Designing a nanobody against a YgdI/YgdR-like lipoprotein

A methionine sits on one strand of this binding site, offering both a flexible, greasy side chain and a backbone open to hydrogen bonding. It belongs to the target, a lipoprotein YgdI/YgdR-like SH3-like domain-containing protein from Gammaproteobacteria. All structures and binding outcomes here are computational predictions, not measurements.

Target sequence: MRRILPLTALLAAATLLAGCSSPYVMTTKSGNAIMTQGKPKLDEDTNTLKYEDSEGREGQIRAEEVNQIIQCGD

Starting binder, a 116-residue nanobody: QLQLVESGGGLVQAGGSLRLSCTASGSASAMGWFRQGPGKEREFVAVIYIGSGRTYYVDSVKGRFTISRDNAKNTLYLQMNSLKSEDTAVYYCAADRSGSGEFDYWGKGTRVTVSS

A model of the two together, with the target as the first chain:
Amino acid sequence: MRRILPLTALLAAATLLAGCSSPYVMTTKSGNAIMTQGKPKLDEDTNTLKYEDSEGREGQIRAEEVNQIIQCGD
Amino acid sequence: QLQLVESGGGLVQAGGSLRLSCTASGSASAMGWFRQGPGKEREFVAVIYIGSGRTYYVDSVKGRFTISRDNAKNTLYLQMNSLKSEDTAVYYCAADRSGSGEFDYWGKGTRVTVSS
């Protein structure tokens, strides 16, 4: 019978990575707000903030539209 | 269309407490409180995810403010204790209806003034 140790190690690694991100809030000049999973990242080539939304989808917003980026604590 | 109506603002002495309410006309995936102080931009205060009940706060209010919700009344609360003058602001209720993290629905705000 084959051991499942390699699969168990992979699950443990994925669990650790999923538990590290904190939500952030970006407020905008238009008066809206966007909650993200993890820290938005600035793409300097396009001057856009790239982020993962609360559903895990990729999004982007021009950096000039963002007033604040605040890490949320629980 | 989702309508949000805040109430409970007022004048309170530093060190005092105040509870804000926000009644929603429909369901949302997350609801939160934001505030705008005199001459400042709108800033995040607290959020609750309706399904999971998870809450998040800006660091400056942790341990002093508590966000909660009464599901039966579709009402969001912010319990504010140990109030400081820097908490003086208009407080806005906001909602993310779709679950995307975008807060597209906003109330008109309720004013909180903390006197020293």

Residues are numbered sequentially along each chain, without an antibody numbering scheme.

In the computed starting complex, the binder's third variable loop, CDR3, runs alongside target A33, M35 and S54. Binder F34, F44, V47 and Y56 cover a largely nonpolar surface that includes target P23, V25, M35 and C72. Each candidate makes one substitution in the working design, the best sequence up to that point.

Candidate 1. Problem: What does D104T do near the end of the binder's CDR3? Solution: It is expected to help. Aspartate has no lasting contact with the target, whereas threonine rests against target N32. Hydrogen bonds also appear from binder Y49 to target S54 and from binder W106 to target N32. A small, neutral side chain may settle here more easily than a charged one. D104T enters the working design.

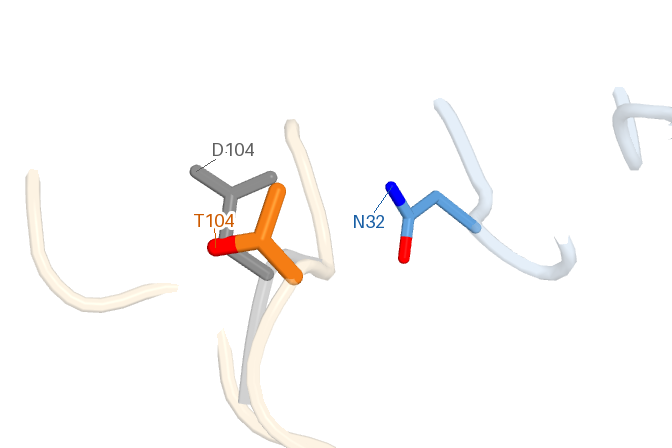
Binder D104T beside target N32, with the old side chain in gray, the new one in orange and the target in blue. Throughout, dashed lines are the polar contacts of just the one model drawn; the description keeps to bonds found in a majority of the models.

Candidate 2. Problem: How does F103W, a larger aromatic in CDR3, fare? Solution: Predicted binding is weaker. The binder's phenylalanine lies against target A33, and their backbones share a hydrogen bond. Tryptophan yields no reliable model of the complex, so crowding by its double ring is only a possible explanation. F103 stays.

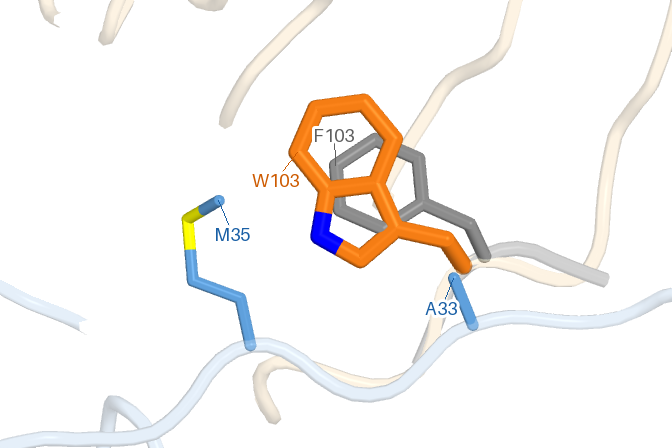
Binder F103W with target A33 and M35.

Candidate 3. Problem: What follows from V47Y, on the binder strand leading into CDR2? Solution: The calculation strongly disfavors it. Valine makes a compact, nonpolar contact with target M35, while the tyrosine version cannot be placed with confidence. The space may be too small for a long ring with a polar tip. V47 is retained.

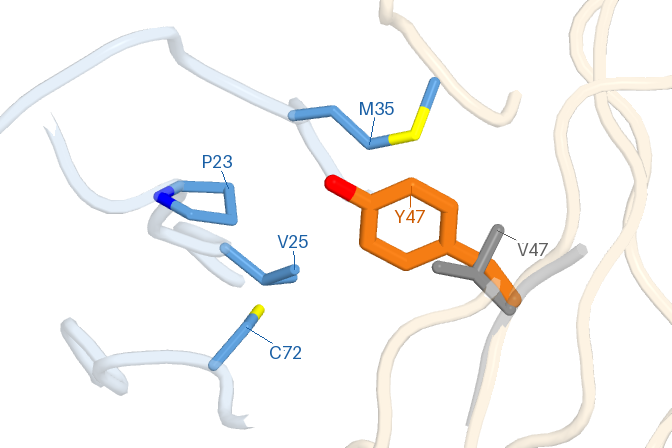
Binder V47Y with target P23, V25, M35 and C72.

Candidate 4. Problem: How does S100Y play out where CDR3 meets the target's S54 loop? Solution: It is expected to hurt. Tyrosine preserves serine's backbone hydrogen bond to target S54, leans on target D53, E55 and R57, and hydrogen-bonds to that arginine. Elsewhere, binder E41 loses its hydrogen bond to target N67. The local gains may come at the expense of the wider fit, and S100 stays.

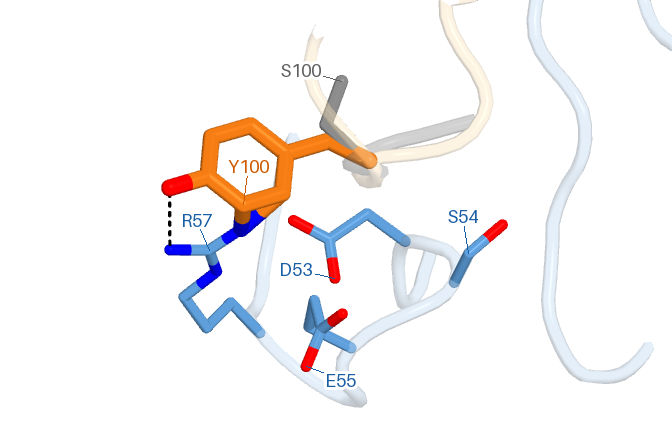
Binder S100Y with target D53, S54, E55 and R57.

Candidate 5. Problem: What is the effect of Y49M in the binder's CDR2? Solution: Predicted binding is stronger. Tyrosine contacts target M35 and hydrogen-bonds to target S54, while methionine keeps only the M35 contact. Its flexible chain may fit the target methionine well enough to outweigh the lost bond. Y49M is carried forward.

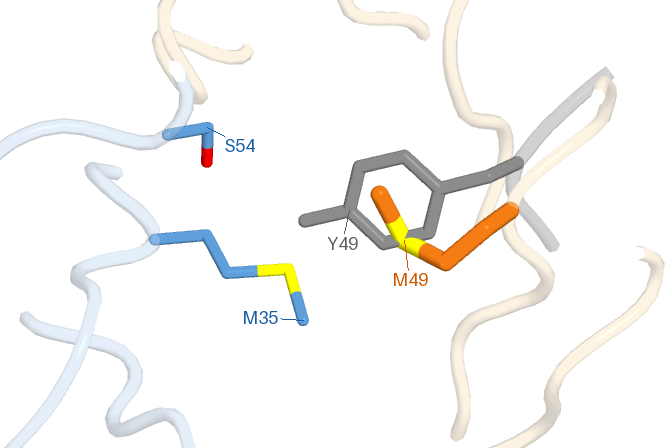
Binder Y49M with target M35 and S54.

Candidate 6. Problem: What happens when G101K puts a positive charge midway along CDR3? Solution: Predicted binding is much weaker. The binder's glycine pairs its backbone with that of target M35, and with lysine no dependable bound arrangement emerges. Such a close approach plausibly leaves little room for a side chain. G101 stays.

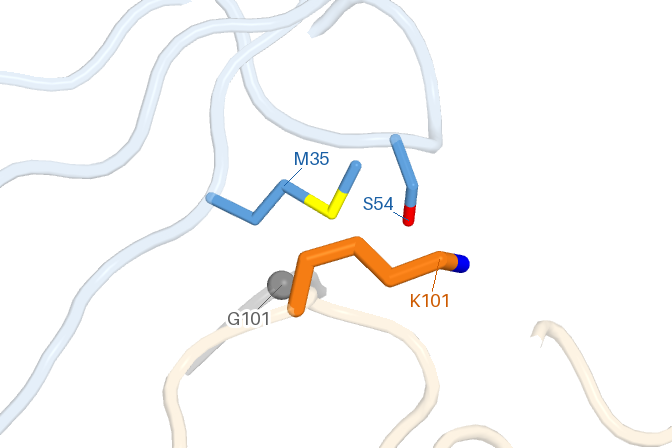
Binder G101K with target M35 and S54.

Candidate 7. Problem: What does G51S do in the binder's CDR2? Solution: The prediction is about the same. Neither glycine nor serine keeps up any contact with the target, which probably explains the indifference. The working design keeps glycine.

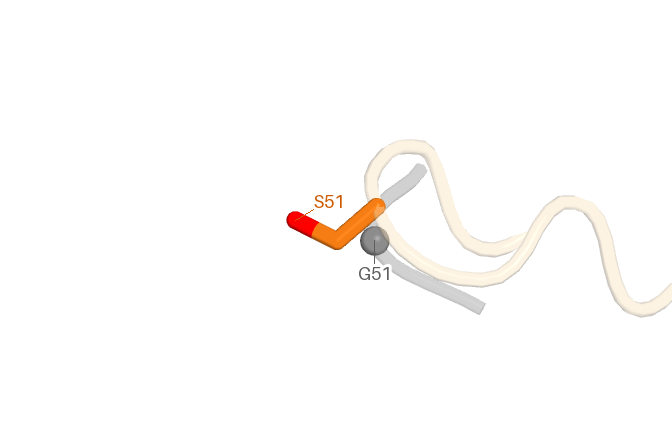
Binder G51S, with no target residue near enough to draw.

Candidate 8. Problem: How does T104E, a longer and acidic side chain in CDR3, compare? Solution: It is expected to hurt badly. Threonine brushes target N32 in the working design, but glutamate finds no stable partner. Binder E102 gains contact with target I34, yet binder F34 loses touch with target T27 and binder W106 loses its hydrogen bond to target N32. Both acids trail threonine here, suggesting that negative charge is unwelcome. T104 stays.

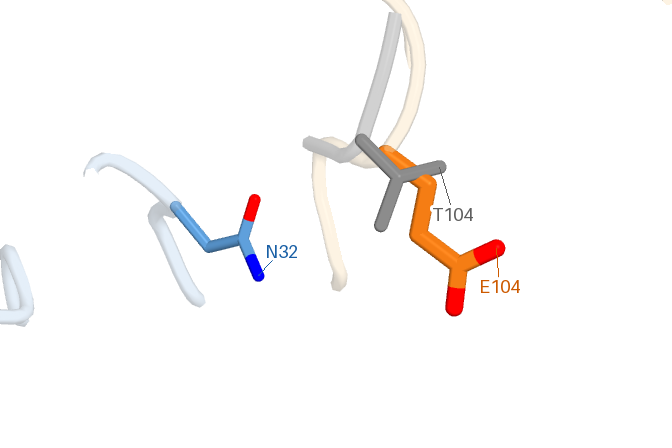
Binder T104E with target N32.

Candidate 9. Problem: What comes of S100T, which adds a methyl group in CDR3? Solution: Predicted binding is essentially unchanged. The backbone hydrogen bond to target S54 persists, and binder T104 makes firmer contact with target N32. An interaction made through the backbone can apparently tolerate this small addition. The substitution is not adopted.

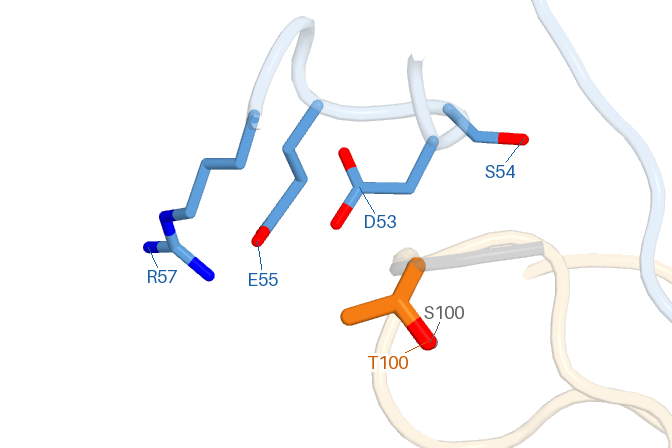
Binder S100T with target D53, S54, E55 and R57.

Candidate 10. Problem: What happens when E102L trades a CDR3 acid for a hydrocarbon? Solution: The calculation favors it. Glutamate grazes target A33, I34 and Y51, and leucine only skims A33 and I34. Nearby, binder T104 settles against target N32, and binder W106 gains a hydrogen bond to the backbone of target G31. Removing a charge beside nonpolar residues may help the loop seat itself. E102L joins the working design.

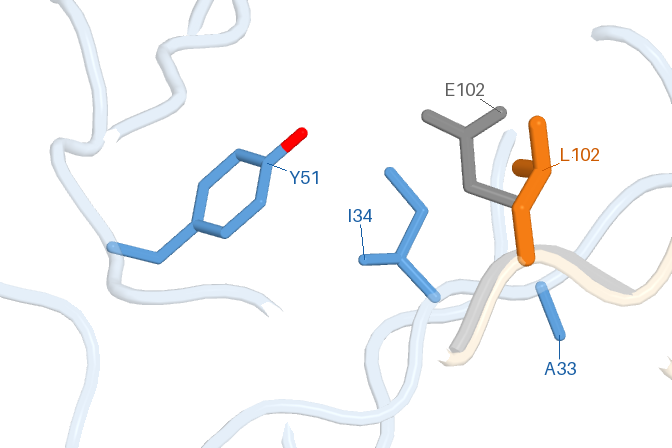
Binder E102L with target A33, I34 and Y51.

Candidate 11. Problem: How does S98H, earlier in CDR3, affect the design? Solution: The calculation shows no clear preference. Serine and histidine each make only glancing contact with target E55, so the ring appears to add little. S98 remains.

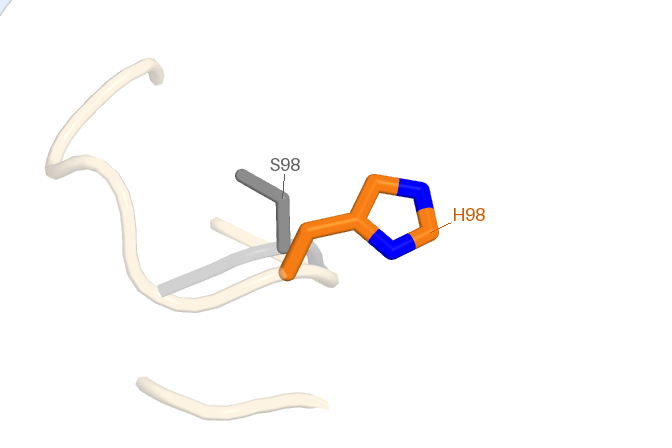
Binder S98H, with no target residue close enough to be shown.

Candidate 12. Problem: What does G99Y do by placing an aromatic ring at the next CDR3 position? Solution: Predicted binding is far weaker. Glycine lightly touches target S54 and E55. Tyrosine presses against E55, and binder S100 gains contact with target D53. These added contacts do not explain the result, though the loop may need glycine's flexibility. G99 stays.

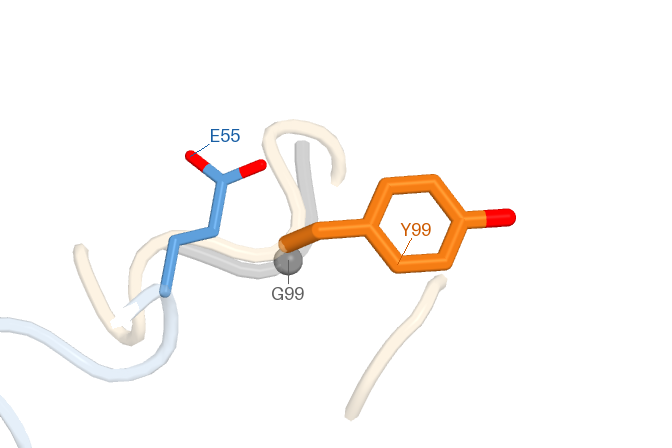
Binder G99Y with target E55.

Candidate 13. Problem: How does G99H, a smaller ring at that binder position, fare? Solution: It is heavily disfavored by the calculation. Histidine keeps glycine's faint contacts with target S54 and E55, but binder F103 loses contact with target M35. Both rings may disturb a backbone turn that glycine adopts easily. The substitution is dropped.

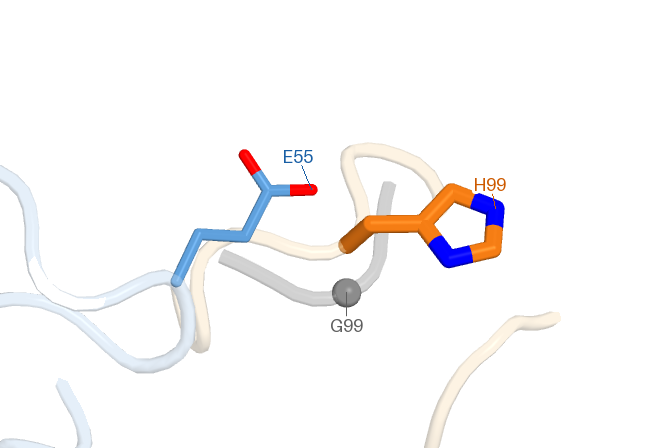
Binder G99H with target E55.

Candidate 14. Problem: What is the effect of G101S, a small polar addition to CDR3? Solution: It is expected to hurt a great deal. Serine keeps the backbone bond to target M35, rests against that residue and hydrogen-bonds to target S54. Binder G99, S100 and L102 gain contacts with target S54, D53 and I34, respectively. However, binder M49 and F103 both come away from target M35, and binder S100 loses its backbone pairing with target S54. Even a small side chain seems to rearrange the interface at a net cost, so G101 stays.

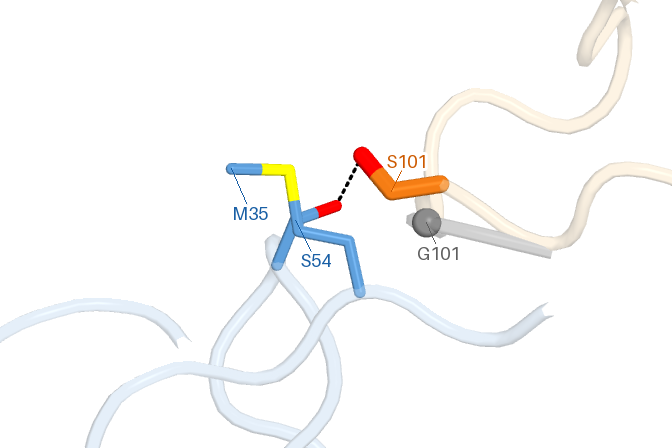
Binder G101S with target M35 and S54.

Candidate 15. Problem: What about G101E, a negative charge at the same binder position? Solution: The calculation strongly disfavors it. Glycine's backbone pairing with target M35 gives way to a model too uncertain to interpret. Since lysine and serine also fare poorly, space or backbone shape is a likelier cause than charge. Glycine is kept.

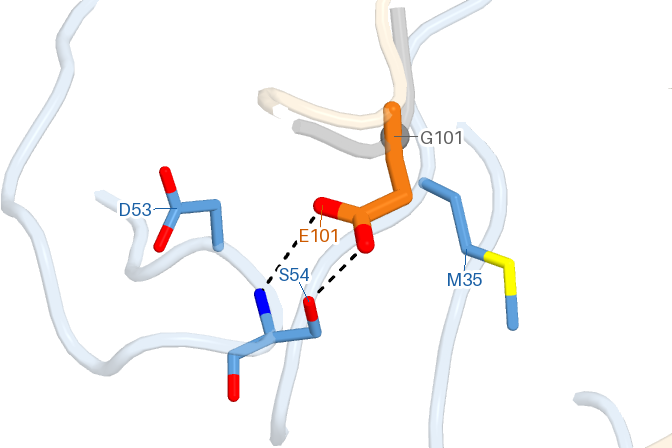
Binder G101E with target M35, D53 and S54.

Candidate 16. Problem: How does the binder respond to an aromatic there, G101Y? Solution: Predicted binding is much weaker. Where glycine lies backbone to backbone with target M35, tyrosine gives no trustworthy placement. The result fits the idea that this position has no room to spare, and G101 remains.

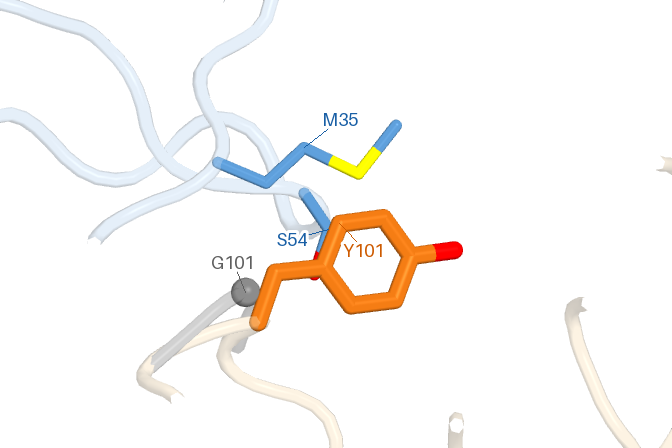
Binder G101Y with target M35 and S54.

Candidate 17. Problem: What does S100T do now that the working design carries L102? Solution: It is expected to make little difference. Serine and threonine form the same backbone hydrogen bond with target S54, and the extra methyl adds no new contact. S100 is retained.

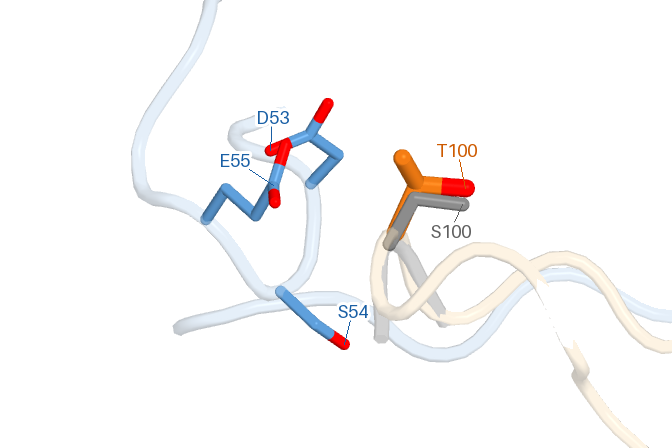
Binder S100T with target D53, S54 and E55.

The best design overall carries Y49M/E102L/D104T. Its predicted binding is much stronger than that of the starting nanobody, and its interface is modelled with confidence.

Final sequence: QLQLVESGGGLVQAGGSLRLSCTASGSASAMGWFRQGPGKEREFVAVIMIGSGRTYYVDSVKGRFTISRDNAKNTLYLQMNSLKSEDTAVYYCAADRSGSGLFTYWGKGTRVTVSS

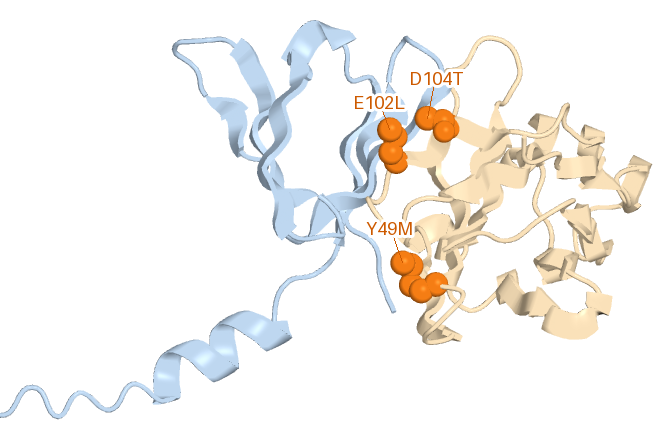
The whole final complex, with the target in pale blue, the binder in pale orange and the side chains of Y49M/E102L/D104T as orange spheres.

What does this target want from a binder? The predictions favor close backbone pairing, with binder S100, G101 and F103 bonded to target S54, M35 and A33, respectively, and binder Y57 to target G73. They prefer glycine at binder positions 99 and 101, and a small serine or threonine between them.

Around target M35, they favor a nonpolar cluster of binder V47, M49 and F103, joined by the ring of Y56. Binder F34 and F44 cover target V25, binder W106 meets target G31, N32 and A33, and binder E41, R42 and K62 add hydrogen bonds. Those residues, like Y56, are never varied, so their ideal side chains are unknown.

Toward the end of the binder's CDR3, the predictions prefer leucine at 102 and threonine at 104 to acidic residues. They argue against larger aromatics at binder positions 47, 100 and 103, and against replacing G99 or G101, even when the replacement brings new contacts.